Side-chain substitutions in a minibinder against a bacterial response regulator

The target was a two-component signal transduction system response regulator from the Bacteroidota/Chlorobiota group.

Target sequence: MFLLHYLYLADYSMHNILIVEDEFIIAMLIEKQVRKLGYMVVGKVANGEGAIQRVKDGGVDLVLMDIKINGDLDGIQTMHEIQRFSTVPVIYITGNSDPATRERAMATNPSGYIIKPIETEALRVEIEAALGTST

Starting binder sequence: QSPAEIRENPAIVKLQRLARELREAAKKSPKKARQVKNEIKRFVDENFPEEDARAVKAILKANYG

Here is the predicted structure of the unmutated complex.
Amino acid sequence: MFLLHYLYLADYSMHNILIVEDEFIIAMLIEKQVRKLGYMVVGKVANGEGAIQRVKDGGVDLVLMDIKINGDLDGIQTMHEIQRFSTVPVIYITGNSDPATRERAMATNPSGYIIKPIETEALRVEIEAALGTST
Amino acid sequence: QSPAEIRENPAIVKLQRLARELREAAKKSPKKARQVKNEIKRFVDENFPEEDARAVKAILKANYG
């Protein structure tokens, strides 16, 4: 009884979001939008290797992943690596509407796909769907 | 506050567009990059809280000179 009540209260805990974006002003703005929606930002990383390590460290409930990021891995390749060891959901954020890129992204079975510029209401809808917090 | 009461902030959307424009300008022309950087500084001073405007300016200095 008390354990179930305690677990129910834990369901009101803020969810932890990792932002993967190499344009620092945009990363700051996404963080602001995420926090305004009532979520925690546990990290902002600028490349795929940083994203992989941060998910490995634990405590990440959702990844907001820019597809085009600097380094050896793009965002889609980064999620393929993450999916070798984690079931964390991903929402892709992209300025690129190219059908081939979208098809590659969909192969990682993402929770959502947002075209830049990022509107706060679009972000809310996708995050709620990814975390199962829809009203 | 319900989710329906959270609204798009037009200033956030415009600043995202300006930030992308600056990145592209920095690839092509120092003069154009400087112009866009100055536009961002003016825009954040006019449309964002002082704390946010300072944060953006710090990012500009660290990444775009």

All structures and binding effects described here were computed, and would need confirming by experiment.

The first mutant changed binder valine 13 to phenylalanine, leucine 15 to phenylalanine and isoleucine 59 to tryptophan. On the target, the valine had touched Pro117, the leucine Ile25 and Leu29, and the isoleucine Phe24, Ile25 and Met28. The substitutions appeared highly detrimental to predicted binding and were discarded. No reliable pose emerged, perhaps because three larger rings overcrowded the interface.

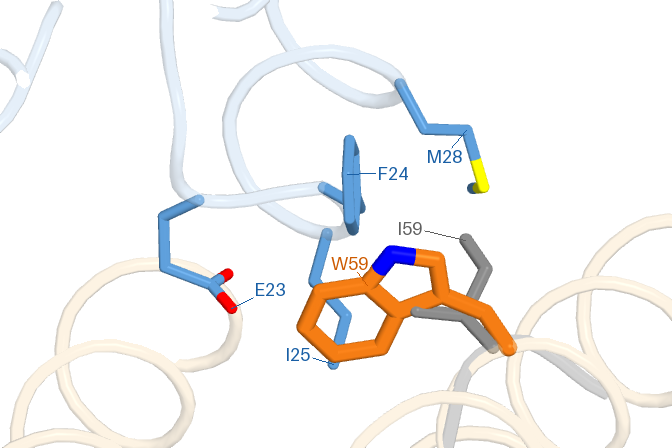
Isoleucine 59 to tryptophan is overlaid on the earlier pose, with the old side chain gray, the new orange, and target Glu23, Phe24, Ile25 and Met28 blue. Here and below, any dashes link polar atoms that lie close in one sampled model; some don't hold up in repeat predictions, and the text doesn't count them.

The next mutant changed asparagine 9 to glutamate, at a first-helix position with no stable target contact. Grafting this onto the starting design greatly improved its predicted grip, making it the best design so far. Glu9 lay against target Thr120 and hydrogen-bonded to its side chain and backbone, suggesting that the longer carboxylate reached donors that asparagine could not.

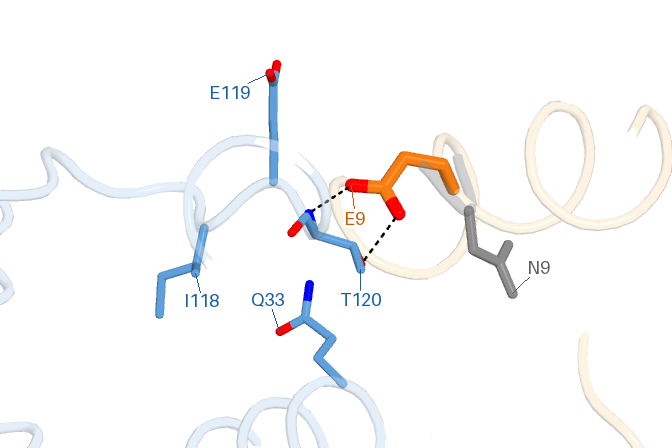
Asparagine 9 to glutamate is shown with target Glu119 and Thr120.

Isoleucine 12 to methionine, glutamine 16 to phenylalanine and arginine 23 to tyrosine followed. On the target, the isoleucine had touched Gln33, the glutamine Pro117 and Ile118, and the arginine Asp22 and Glu23. With these substitutions in place, predicted binding fell sharply. Phe16 packed broadly and Tyr23 hydrogen-bonded to target Asp22 and Asn70, but this probably could not replace the glutamine's hydrogen bond to the Ile118 backbone and the arginine's salt bridge to Asp22.

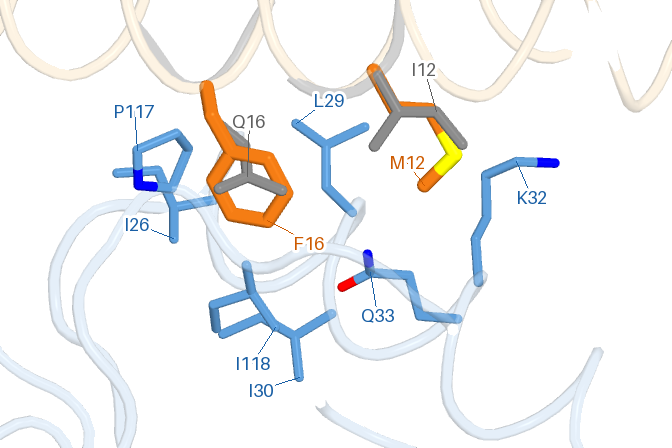
Glutamine 16 to phenylalanine and isoleucine 12 to methionine are shown with target Leu29, Gln33 and Ile118.

Another mutant combined arginine 20 to methionine, isoleucine 59 to valine and alanine 62 to glutamate. The arginine had touched target Ile26 and Lys116, the isoleucine the Phe24 patch, and the alanine nothing consistently. Predicted affinity was about equal, and the mutant was not kept. Met20 retained target Lys116 and Val59 retained Phe24 and Ile25, while new contacts elsewhere may have offset the reduced packing.

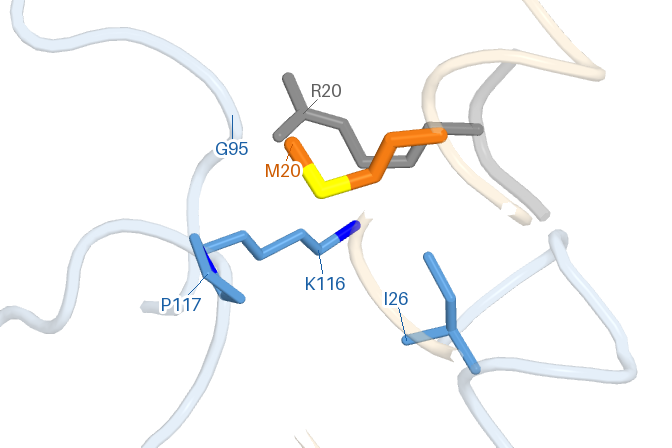
Arginine 20 to methionine is shown with target Ile26 and Lys116.

Glutamate 9 to asparagine, phenylalanine 48 to tyrosine and valine 56 to aspartate altered the respective partners of target Thr120, of Leu29, and of Ile25 and Met28. When these were applied, binding was expected to weaken severely. No dependable complex was obtained. Besides undoing the earlier gain, the mutant probably pressed a charge against nonpolar surface.

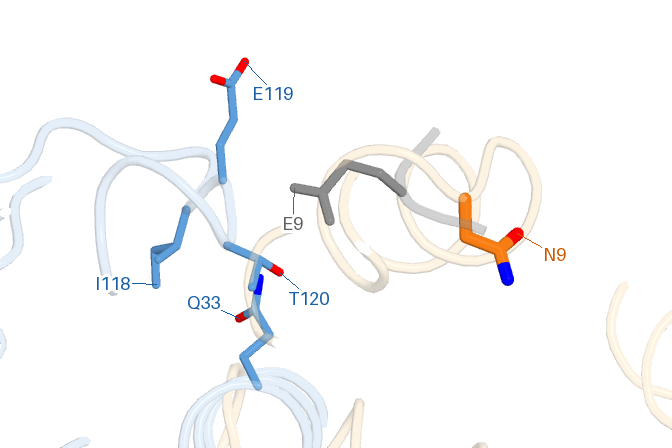
Glutamate 9 to asparagine is overlaid on the earlier pose near target Glu119 and Thr120.

Next evaluated were glutamate 9 to histidine, arginine 20 to methionine and phenylalanine 48 to methionine, replacing the partners of target Thr120, of Ile26 and Lys116, and of Leu29. The resulting binder was predicted to be about as tight as the best design so far, which was retained. His9 made no lasting contact, Met20 kept target Lys116, Met48 only grazed Leu29, and binder Val13 gained target Glu119. These contacts did not explain why losing the Thr120 bonds was tolerated.

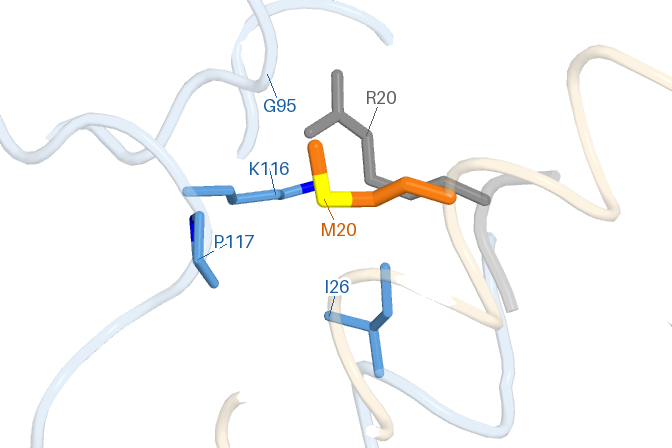
Arginine 20 to methionine is shown with target Ile26, Lys116 and Pro117.

Arginine 20 to glutamate, aspartate 52 to tyrosine and valine 56 to lysine came next. The arginine had met target Ile26 and Lys116, the aspartate had paired with Lys32, and the valine had covered Ile25 and Met28. The set appeared very harmful to modelled binding. It gave no credible pose, plausibly because it removed a salt bridge, set an acid near a lysine and buried a charge.

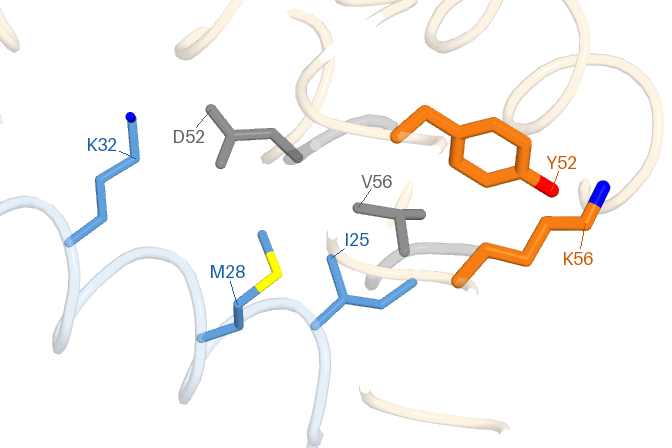
Valine 56 to lysine and aspartate 52 to tyrosine are overlaid on the earlier pose near target Ile25, Met28 and Lys32.

Glutamate 9 to tyrosine replaced only the partner of target Thr120. Grafting it onto the best design so far loosened the predicted grip. Tyr9 instead packed against and hydrogen-bonded to target Glu119, apparently a poorer anchor.

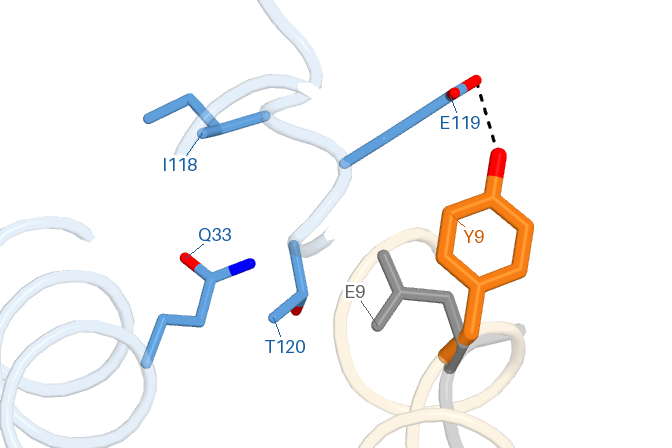
Glutamate 9 to tyrosine is shown with target Glu119 and Thr120.

Glutamine 16 to leucine, arginine 20 to aspartate and aspartate 52 to tyrosine changed residues whose target partners included the Ile118 backbone, Lys116 and Lys32, respectively. With these in place, computed binding dropped steeply. The binder could not be placed reliably, perhaps because leucine offered no side-chain hydrogen bond and tyrosine no salt bridge.

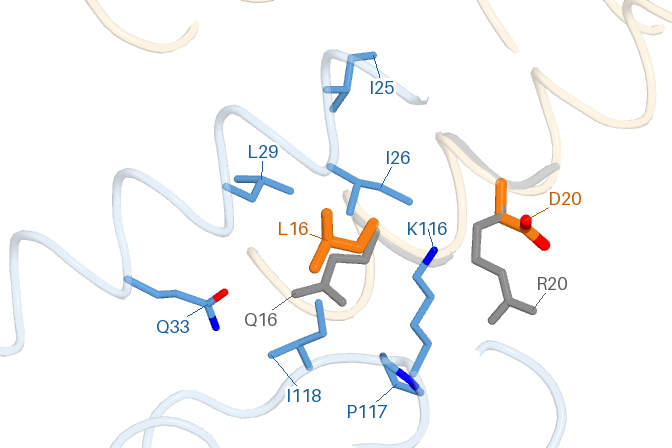
Glutamine 16 to leucine and arginine 20 to aspartate are overlaid on the earlier pose near target Lys116, Pro117 and Ile118.

Arginine 20 to methionine was then joined by isoleucine 59 to tyrosine and asparagine 63 to lysine. The arginine had touched target Ile26 and Lys116, the isoleucine Phe24, Ile25 and Met28, and the asparagine Phe24. This mutant gave a predicted affinity gain and became the best design so far. Tyr59, on the third helix, lay against target Phe24 and Ile25 and hydrogen-bonded to Glu23. Binder Ala55 also reached Phe24, Met20 kept target Lys116, and Lys63 had no regular partner. A hydroxyl-bearing ring plausibly suited this nonpolar patch with its acidic edge, although its contribution was not isolated.

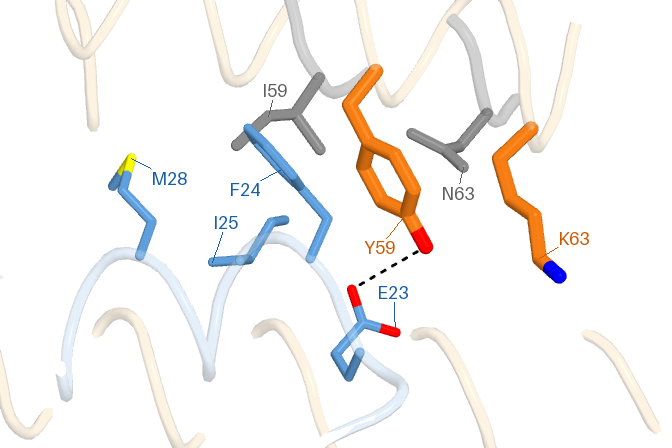
Isoleucine 59 to tyrosine and asparagine 63 to lysine are shown with target Glu23, Phe24 and Ile25.

The following mutant changed methionine 20 to serine, arginine 23 to asparagine and isoleucine 40 to tyrosine. The methionine had touched target Lys116, the arginine had formed salt bridges with Asp22 and Glu23, and the isoleucine had brushed Ile25. When these were applied, binding was predicted to weaken greatly. No trustworthy pose remained, possibly reflecting lost charge pairing or a disturbed binder core.

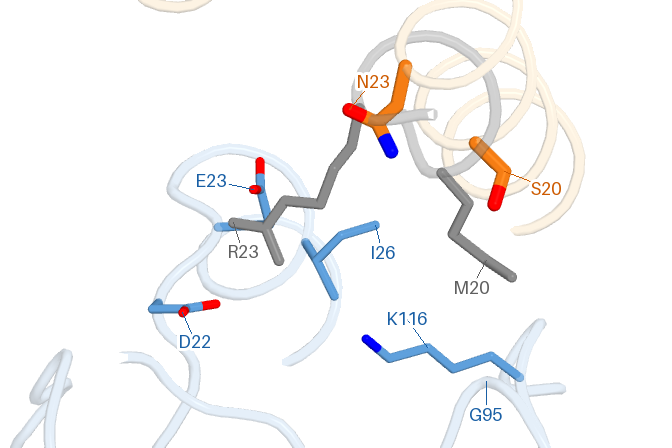
Arginine 23 to asparagine and methionine 20 to serine are shown with target Asp22, Glu23 and Lys116.

Serine 29 to aspartate, lysine 31 to alanine and alanine 62 to arginine were evaluated together, all at positions without persistent target contact. The resulting binder was modelled as about equally tight and was not adopted. The new side chains likewise stayed clear of the target.

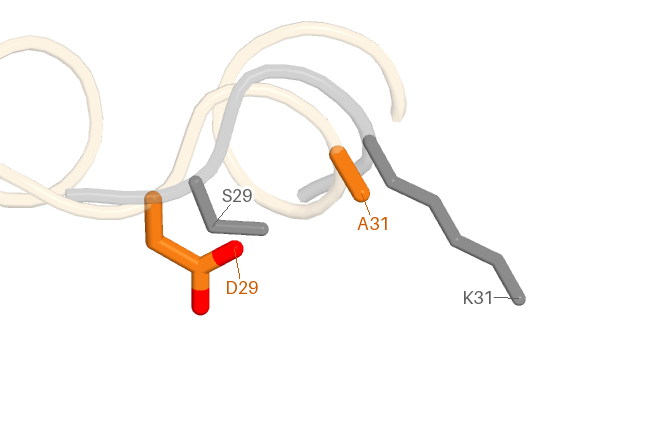
Serine 29 to aspartate and lysine 31 to alanine are shown with no target residue nearby.

Alanine 62 to arginine was also tested alone, and appeared inconsequential for predicted binding. Like the alanine, the arginine found no lasting partner, which probably left its charge little to act on.

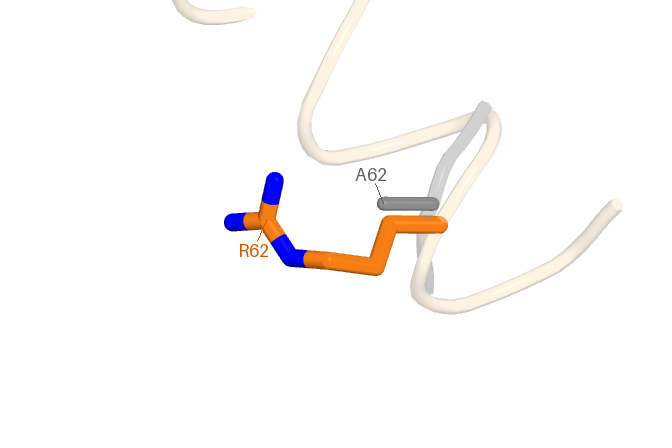
Alanine 62 to arginine is shown with no target residue in range.

Serine 29 to aspartate, in a binder loop away from the target, was similarly isolated. Grafting it onto the best design so far left the predicted grip essentially unchanged. Asp29 made no stable contact, and a salt bridge from binder Glu8 to target Lys36 disappeared without evident cost. Neither single substitution was kept.

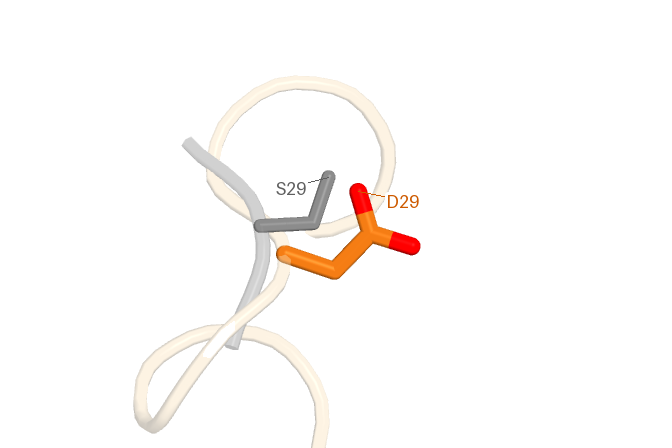
Serine 29 to aspartate is shown with no target residue close by.

Glutamate 5 to asparagine, aspartate 52 to asparagine and tyrosine 59 to methionine followed. The glutamate had lacked a partner, the aspartate had paired with target Lys32, and the tyrosine had spanned Glu23 to Ile25. With these in place, predicted binding fell. Both asparagines merely skimmed the target, and Met59 touched only its Phe24. Binder Glu8 took over the pairing with Lys32, but this apparently could not make up for the losses along the third helix.

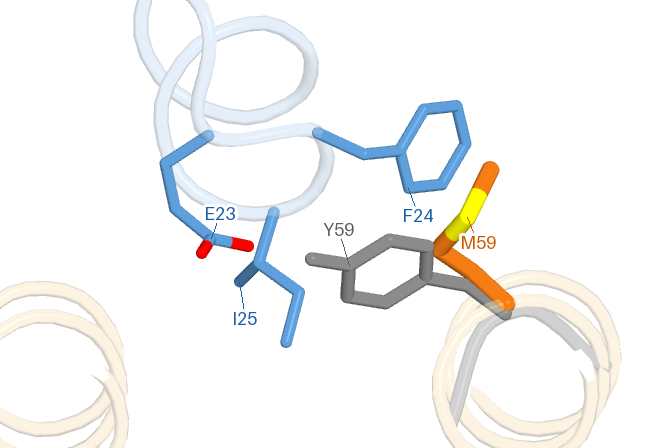
Tyrosine 59 to methionine is shown with target Glu23, Phe24 and Ile25.

Another mutant carried glutamate 5 to proline, glutamate 8 to isoleucine and leucine 15 to valine. Binder Glu5 had been free, Glu8 had paired with target Lys36, and Leu15 had covered target Ile25 and Leu29. The result was a predicted affinity loss. Neither Pro5 nor Ile8 engaged the target, and the shorter Val15 reached only Leu29, so thinner packing may have contributed.

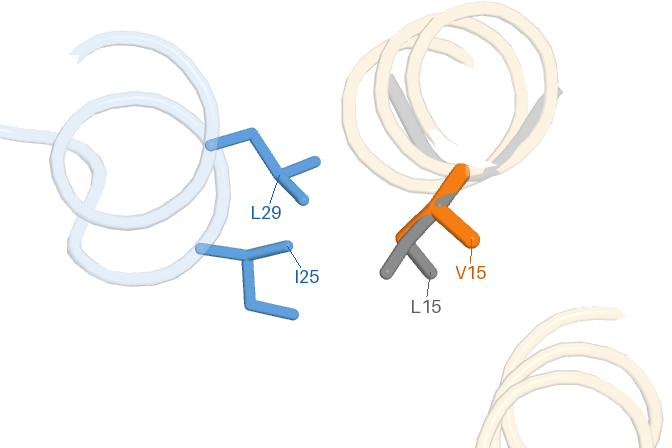
Leucine 15 to valine is shown with target Ile25 and Leu29.

Alanine 55 to lysine altered a residue resting on target Phe24. When it was applied, binding was expected to persist about unchanged, and alanine was retained. Lys55 touched the same ring, presumably through its aliphatic stem.

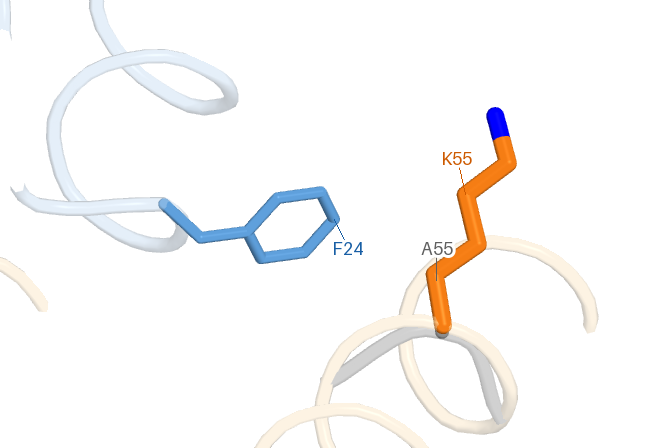
Alanine 55 to lysine is shown with target Phe24.

Arginine 17 to leucine, arginine 23 to glycine and valine 56 to leucine were evaluated next, replacing the partners of target Pro117, of Asp22 and Glu23, and of Ile25 and Met28. The resulting binder was predicted to be looser than the best design so far. Both leucines preserved the earlier packing, and Leu56 added target Phe24. Glycine, however, forfeited the salt bridges and may have destabilized the helix.

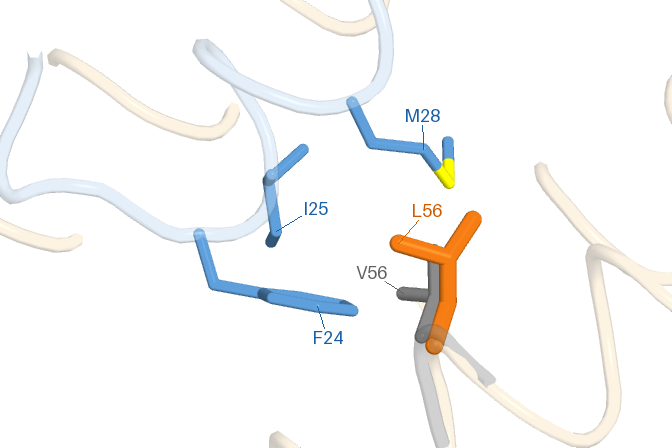
Valine 56 to leucine is shown with target Phe24, Ile25 and Met28.

Glutamate 5 to aspartate was combined with isoleucine 12 to methionine and glutamine 16 to asparagine. The glutamate had been free, the isoleucine had touched target Leu29 and Gln33, and the glutamine had hydrogen-bonded to Gln33 and the Ile118 backbone. The combination appeared strongly detrimental to predicted binding. Asp5 met target Lys36 and Met12 met Leu29 and Lys32, but Asn16 touched only Pro117, its amide probably too short to make either hydrogen bond.

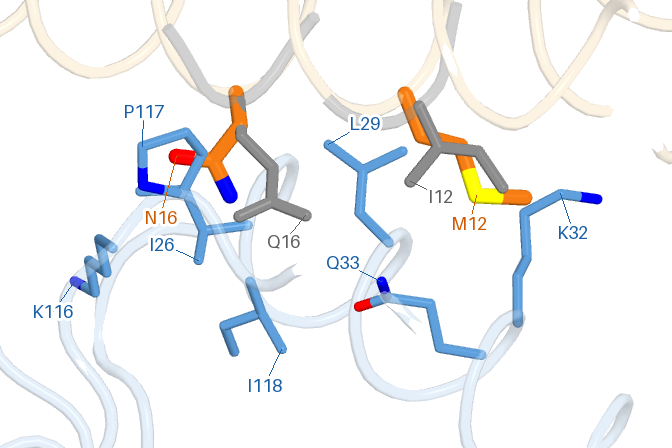
Glutamine 16 to asparagine and isoleucine 12 to methionine are shown with target Leu29, Gln33, Pro117 and Ile118.

The best design overall carried asparagine 9 to glutamate, arginine 20 to methionine, isoleucine 59 to tyrosine and asparagine 63 to lysine. It was predicted to bind far better than the starting design, through a confidently modelled interface.

Final binder sequence: QSPAEIREEPAIVKLQRLAMELREAAKKSPKKARQVKNEIKRFVDENFPEEDARAVKAYLKAKYG

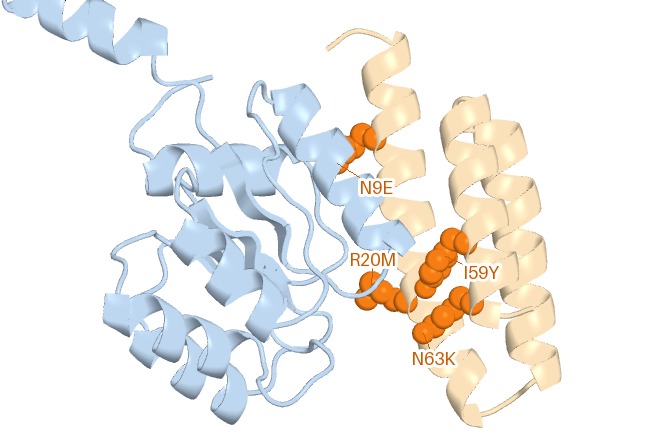
The final complex is shown with the target pale blue, the binder pale orange and the substituted side chains as orange spheres.

Overall, the predictions favored a nonpolar center ringed by polar anchors. Binder Ile12, Leu15, Ala19 and Val56 covered target Ile25, Ile26, Met28 and Leu29. Around them, the favored design placed glutamate at 9 for target Thr120, glutamine at 16 for Gln33 and the Ile118 backbone, arginine at 23 for Asp22 and Glu23, aspartate at 52 for Lys32, and tyrosine at 59 for Glu23 and Phe24. Only the benefit of Glu9 was isolated, and even it was replaceable by histidine in one combination; the other preferences were inferred from grouped substitutions. Binder positions 29, 31, 55 and 62 tolerated the changes tried, and position 20 accepted arginine or methionine. The predictions disfavored mutants that replaced Gln16 or Arg23, put a charge at 56, or crowded several larger aromatic rings into the interface.